# A minibinder on the helical face of an excisionase-family domain

The surface covered by this binder lay mostly along a helical stretch near the C-terminus of the target, an excisionase-family DNA-binding domain from Corynebacterium. It mixed exposed leucines with polar and acidic side chains and extended to a neighbouring loop. All structures and binding outcomes here were computed, and none was measured experimentally.

Target sequence: MKDLQNGGATRDTSPAEEALLRLNSVLEAKDSPAPVDIFVQGTEQIIAIPREIAETLQKVLAIEAAGKSVRVVPEESEFTTQQAADFLNVSRPHVVKLIDEGSLPGYKVGSHRRVSLADLQKYKNERDASQCRAVAELTALSEDLELY

Starting binder, 93 residues: SKKFAPLGKKLQEILFKLADELARKANGEEEEEEGSYFDPYKAFVAESKRKIRDIVDKLVDNAPDDEEEFLRIAEKIASKVRRILKRAFGLSQ

The binder approached mainly through its second and third helices. Each trial was built on, and compared with, the best design so far, called the parent sequence.

## The C-terminal end of the target

In trial 1, the predicted affinity of the Phe38→Ser + Ile77→Tyr variant came out ahead, and it became the parent sequence. The binder's Ile77 had rested against target Leu145. Tyrosine also covered target Leu141 and hydrogen-bonded to Asp144, plausibly suiting a hydrophobic patch with an acidic rim. Binder loop position 38 only grazed target Asn89 in either form, though neither replacement was tested alone.

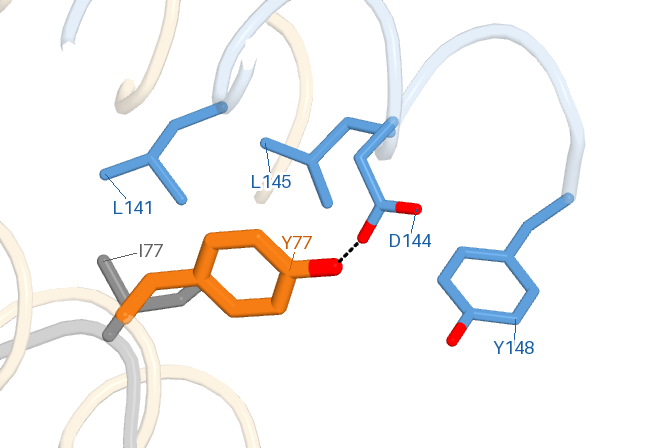
Ile77→Tyr beside target Leu141, Asp144, Leu145 and Tyr148, with the old side chain gray, the new one orange and target residues blue. Each close-up shows one of several predicted models, with close polar atoms joined by dashes; the text goes by what most predictions agree on, which may be fewer bonds.

With Asn27→Asp + Lys58→Arg + Ile73→Arg + Ala88→Gly, in trial 2, the binder was predicted to bind more avidly, and all four were carried forward. Binder Arg58 kept lysine's hydrogen bonds to target Ser142 and salt bridge to Glu146, while adding packing on Ser142. Binder Arg73 reached target Tyr148, which isoleucine had not. The backbone hydrogen bond from binder position 27 moved from target Ser91 to His94, and that from position 88 to target Ser130 disappeared. The credit could not be divided.

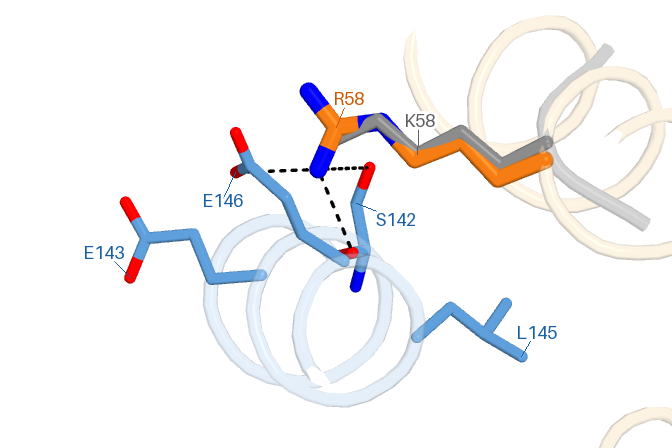
Lys58→Arg beside target Ser142, Glu143, Leu145 and Glu146.

## The leucine stripe and adjoining loop

Trial 3, Tyr41→Phe + Ile55→Val + Arg58→His + Lys80→Ile, gave a worse predicted binder than the parent sequence. Shortening binder residue 55 removed its contacts with target Leu138 and Leu145, and the largely neutral His58 made no salt bridge to target Glu146. These losses probably outweighed the new packing of binder Phe41 on target His94. Binder position 80 stayed against target Leu141.

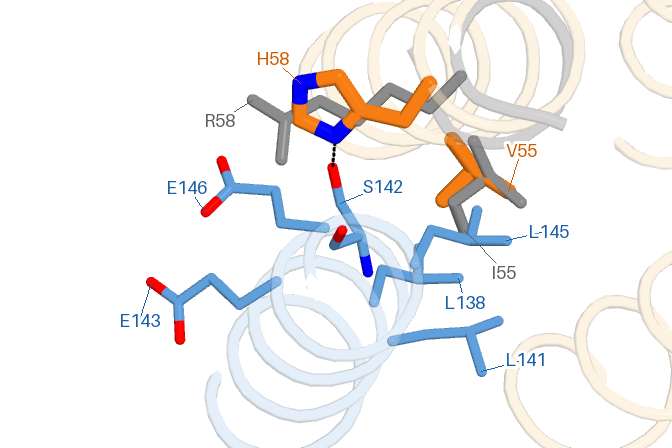
Arg58→His and Ile55→Val beside target Leu138, Leu141, Ser142, Leu145 and Glu146.

In trial 4, the modelled interface for Gly28→Ala + Val81→Arg was far poorer, and no reliable complex emerged. Binder Val81 had packed against target Leu138, where a long, charged side chain would probably be hard to bury. Binder Gly28, in a loop, had only brushed target His94 and Lys97.

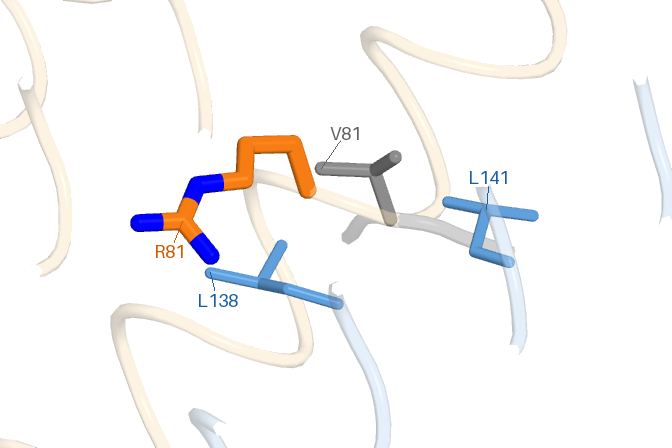
Val81→Arg beside target Leu138 and Leu141.

The Pro40→Trp + Lys80→Ile variant of trial 5 was predicted to bind worse. Binder Pro40 had nestled against target Asn89, Val90 and Arg127. Tryptophan spread to target Leu88, Tyr123 and Lys124 and hydrogen-bonded to Asp128, while Ile80 preserved the binder's contact with target Leu141. Elsewhere, binder Ile55 left target Leu138 and binder Arg73 left target Tyr148, suggesting that the large ring had shifted the fit.

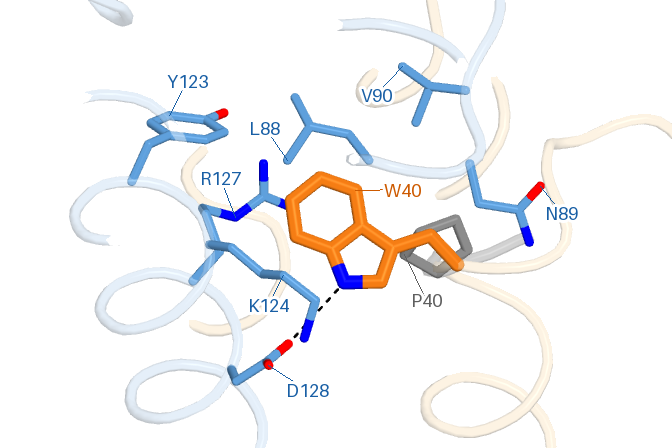
Pro40→Trp beside target Leu88, Val90, Tyr123, Lys124, Arg127 and Asp128.

For Pro40→Asn + Arg87→Asn, in trial 6, computed binding deteriorated. Binder Asn40 retained only target Arg127 among proline's partners. Binder Asn87, short and uncharged, could not reproduce arginine's salt bridge to target Glu137. Either loss could have contributed.

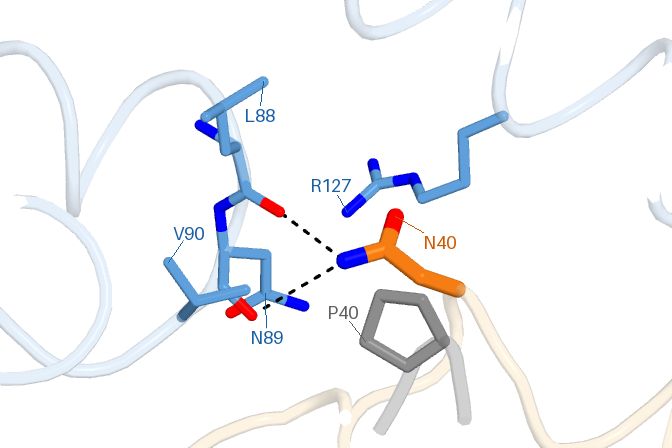
Pro40→Asn beside target Leu88, Asn89, Val90 and Arg127.

## Along the target's long helix

In trial 7, the predicted affinity of Asn62→Tyr + Ile84→Phe fell behind that of the parent sequence. Binder residue 62 exchanged a hydrogen bond to the backbone of target Leu145 for packing on Leu145 and Glu146. Binder Phe84 gained target Leu141 but abandoned Ala134. Added aromatic surface apparently did not repay the contacts surrendered.

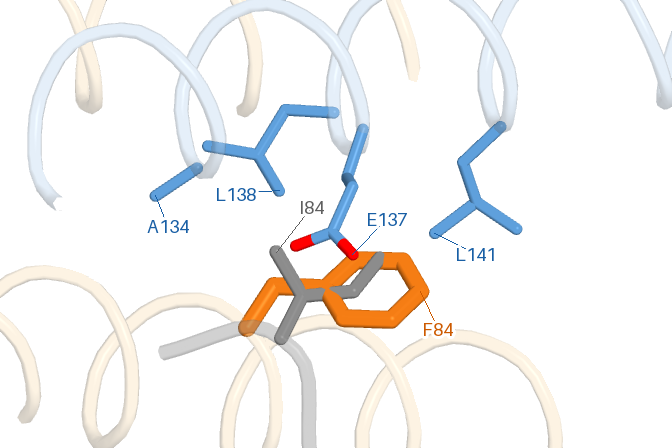
Ile84→Phe beside target Ala134, Glu137, Leu138 and Leu141.

With Phe44→Lys + Ile55→Trp, in trial 8, the binder was expected to bind far less avidly, and its placement became uncertain. Binder Phe44 had covered target Gln131, Ala134 and Val135, and binder Ile55 had fitted among target Leu138, Leu141, Ser142 and Leu145. Charge at the first site or crowding at the second could explain the result.

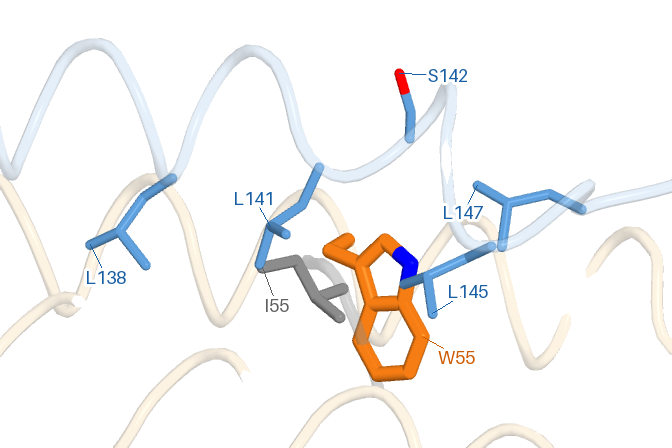
Ile55→Trp beside target Leu138, Leu141, Ser142 and Leu145.

Trial 9, Phe44→Leu + Arg87→Lys, produced a weaker predicted binder. Binder Lys87 maintained the salt bridge to target Glu137, but binder Leu44 touched only target Gln131, losing Ala134 and Val135. The broad phenyl ring seemed better suited to these small side chains, although lysine may also have carried a cost.

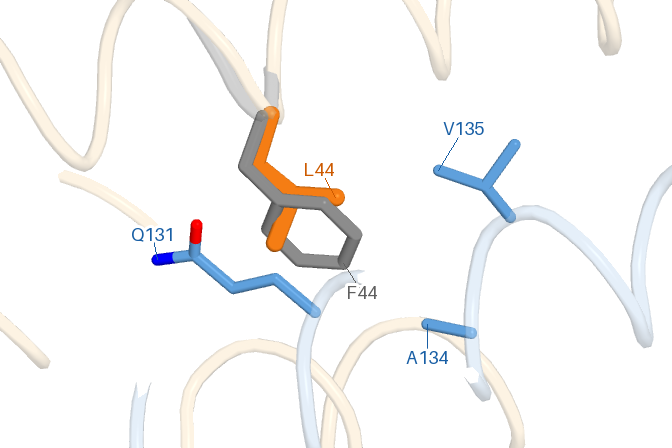
Phe44→Leu beside target Gln131, Ala134 and Val135.

In trial 10, the computed interface for Lys80→Arg + Leu85→Gln was poorer than that of the parent sequence. Binder Arg80 stayed on target Leu141 and added a salt bridge to Asp144, while position 85 lost its faint contact with target Leu138. However, binder Ile55 slipped off target Leu138 and Leu145, and binder Arg58 lost a hydrogen bond to target Ser142. Polar glutamine may have unsettled the binder's own helix packing.

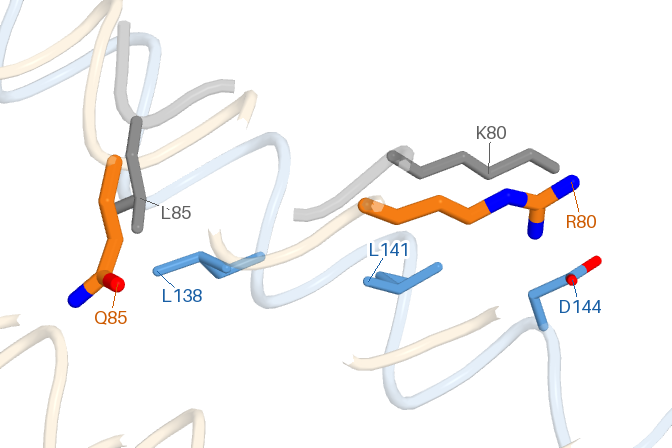
Lys80→Arg and Leu85→Gln beside target Leu138, Leu141 and Asp144.

The Tyr41→Ser + Phe44→Leu + Ser48→Trp + Leu59→Met variant of trial 11 was predicted to bind far worse. Binder Trp48, replacing a marginally involved serine, covered target Gln131, Ala134, Val135 and Leu138. Yet binder Leu44 again held only target Gln131, Ser41 made no lasting contact, and Met59 scarcely reached leucine's former partner, target Leu145. Contacts with target Val90 and Tyr148 also lapsed, so tryptophan may have wedged the surfaces apart.

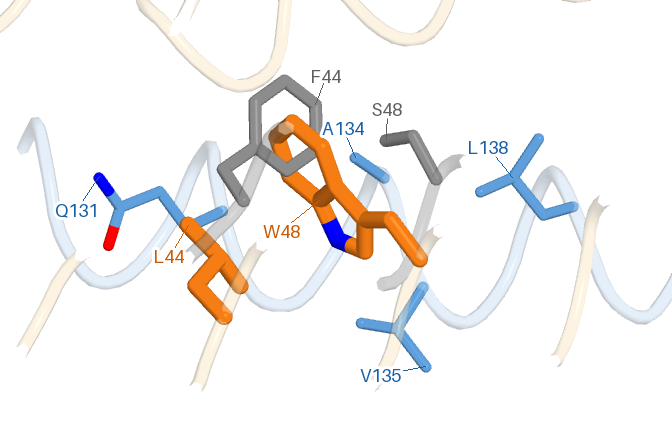
Ser48→Trp and Phe44→Leu beside target Gln131, Ala134, Val135 and Leu138.

For Tyr41→Val + Leu59→Glu, in trial 12, predicted binding deteriorated sharply, leaving no dependable structure of the complex. Binder Tyr41 had lightly touched target His94, Tyr123, Arg127 and Gln131. Binder Leu59 had packed on target Leu145, and placing a carboxylate against that leucine, near other acidic residues, was a plausible liability.

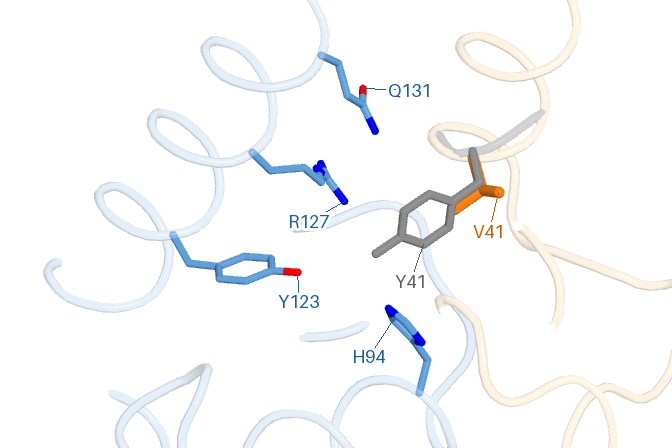
Tyr41→Val beside target His94, Tyr123, Arg127 and Gln131.

## Around target Asn89 and Arg127

In trial 13, the predicted affinity of Ser38→Pro + Val81→Arg came out far behind, without a trustworthy binding geometry. Binder Ser38 had lain against target Val90, and proline may have constrained its loop. Both variants containing Arg81 fared similarly, however, which cast suspicion on introducing charge opposite target Leu138.

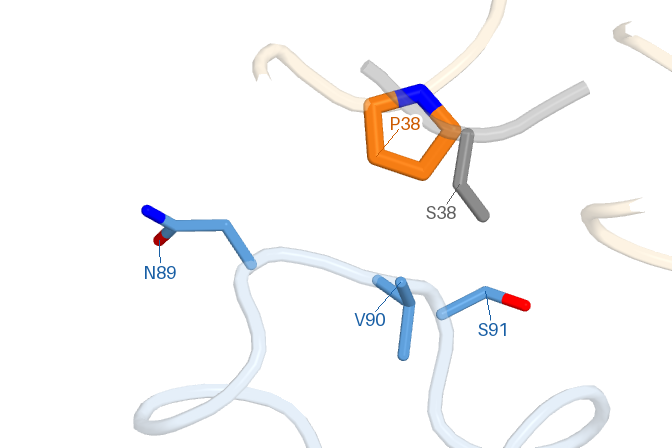
Ser38→Pro beside target Asn89, Val90 and Ser91.

With Pro40→Gly + Tyr41→Asp + Ala43→Lys + Arg73→Ile, in trial 14, the binder was expected to bind less avidly. Binder Gly40 traded proline's packing for a backbone hydrogen bond to target Asn89. Binder Asp41 formed a salt bridge with target Arg127 and a hydrogen bond to Gln131, while position 43 remained uninvolved. Binder residues 73 and 77 both lost target Tyr148. The new polar contacts apparently could not offset the lost packing.

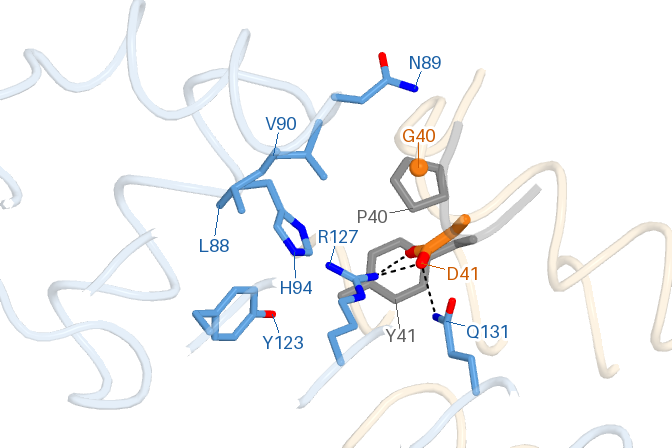
Pro40→Gly and Tyr41→Asp beside target Asn89, Val90, Arg127 and Gln131.

Trial 15, Pro40→Asp + Arg87→Leu, gave a much worse predicted binder. Binder Asp40 paired with target Arg127 but gave up proline's packing, and binder Leu87 forfeited the salt bridge to target Glu137. Ion pairs at different sites did not appear interchangeable.

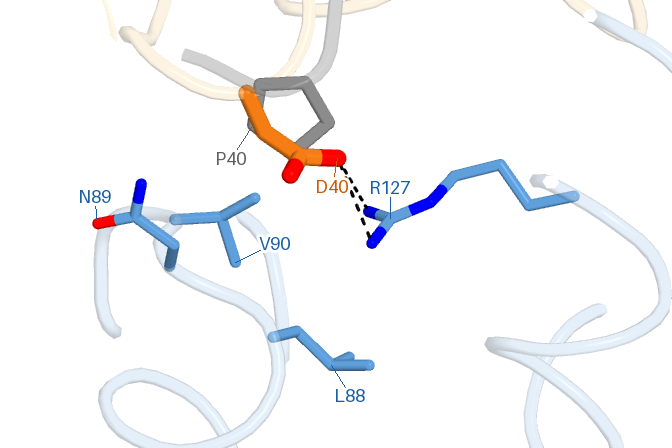
Pro40→Asp beside target Leu88, Asn89, Val90 and Arg127.

In trial 16, the modelled interface for Asp39→Glu + Phe89→Leu was better than that of the parent sequence, and both replacements were kept. Binder residue 39 merely skimmed target Asn89 before and after, and the binder's own residue 89 made no persistent target contact. The contacts did not explain the gain.

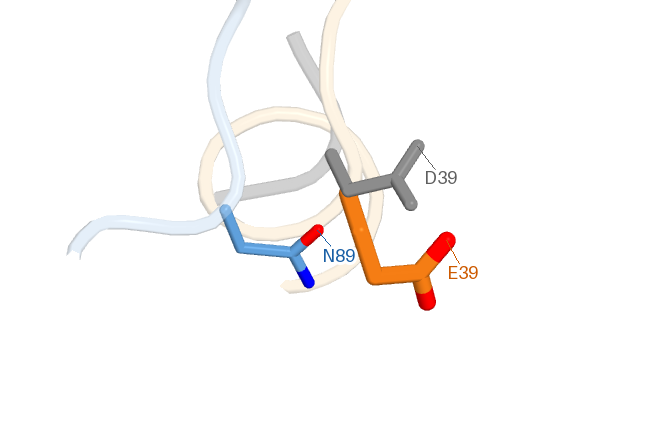
Asp39→Glu beside target Asn89.

## What the target asked of a binder

The best design combined the replacements of trials 1, 2 and 16. Its interface was confidently modelled, and it was predicted to bind far better than the starting binder.

Final binder: SKKFAPLGKKLQEILFKLADELARKADGEEEEEEGSYSEPYKAFVAESKRKIRDIVDRLVDNAPDDEEEFLRRAEKYASKVRRILKRGLGLSQ

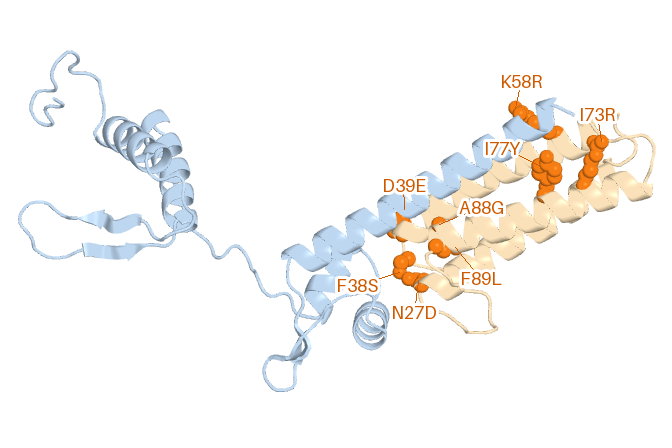
The final complex, with the target pale blue, the binder pale orange and side chains differing from the start as orange spheres.

The predictions favored medium-sized aliphatic side chains at binder positions 55, 59, 81 and 84, along the stripe of target Leu138, Leu141 and Leu145. They favored binder Phe44 over target Ala134 and Val135, compact Pro40 beside target Arg127, and Tyr77 where the stripe met target Asp144. Around this core, the preferred binder placed Arg58 against target Glu146, Arg87 against Glu137, Arg73 against Tyr148 and Asn62 at the backbone of Leu145.

Because replacements always came in groups, these preferences remained inferences. The predictions argued against charge at binder positions 44, 59 and 81, tryptophan at 40, 48 or 55, and any new polar contact bought at the expense of existing packing.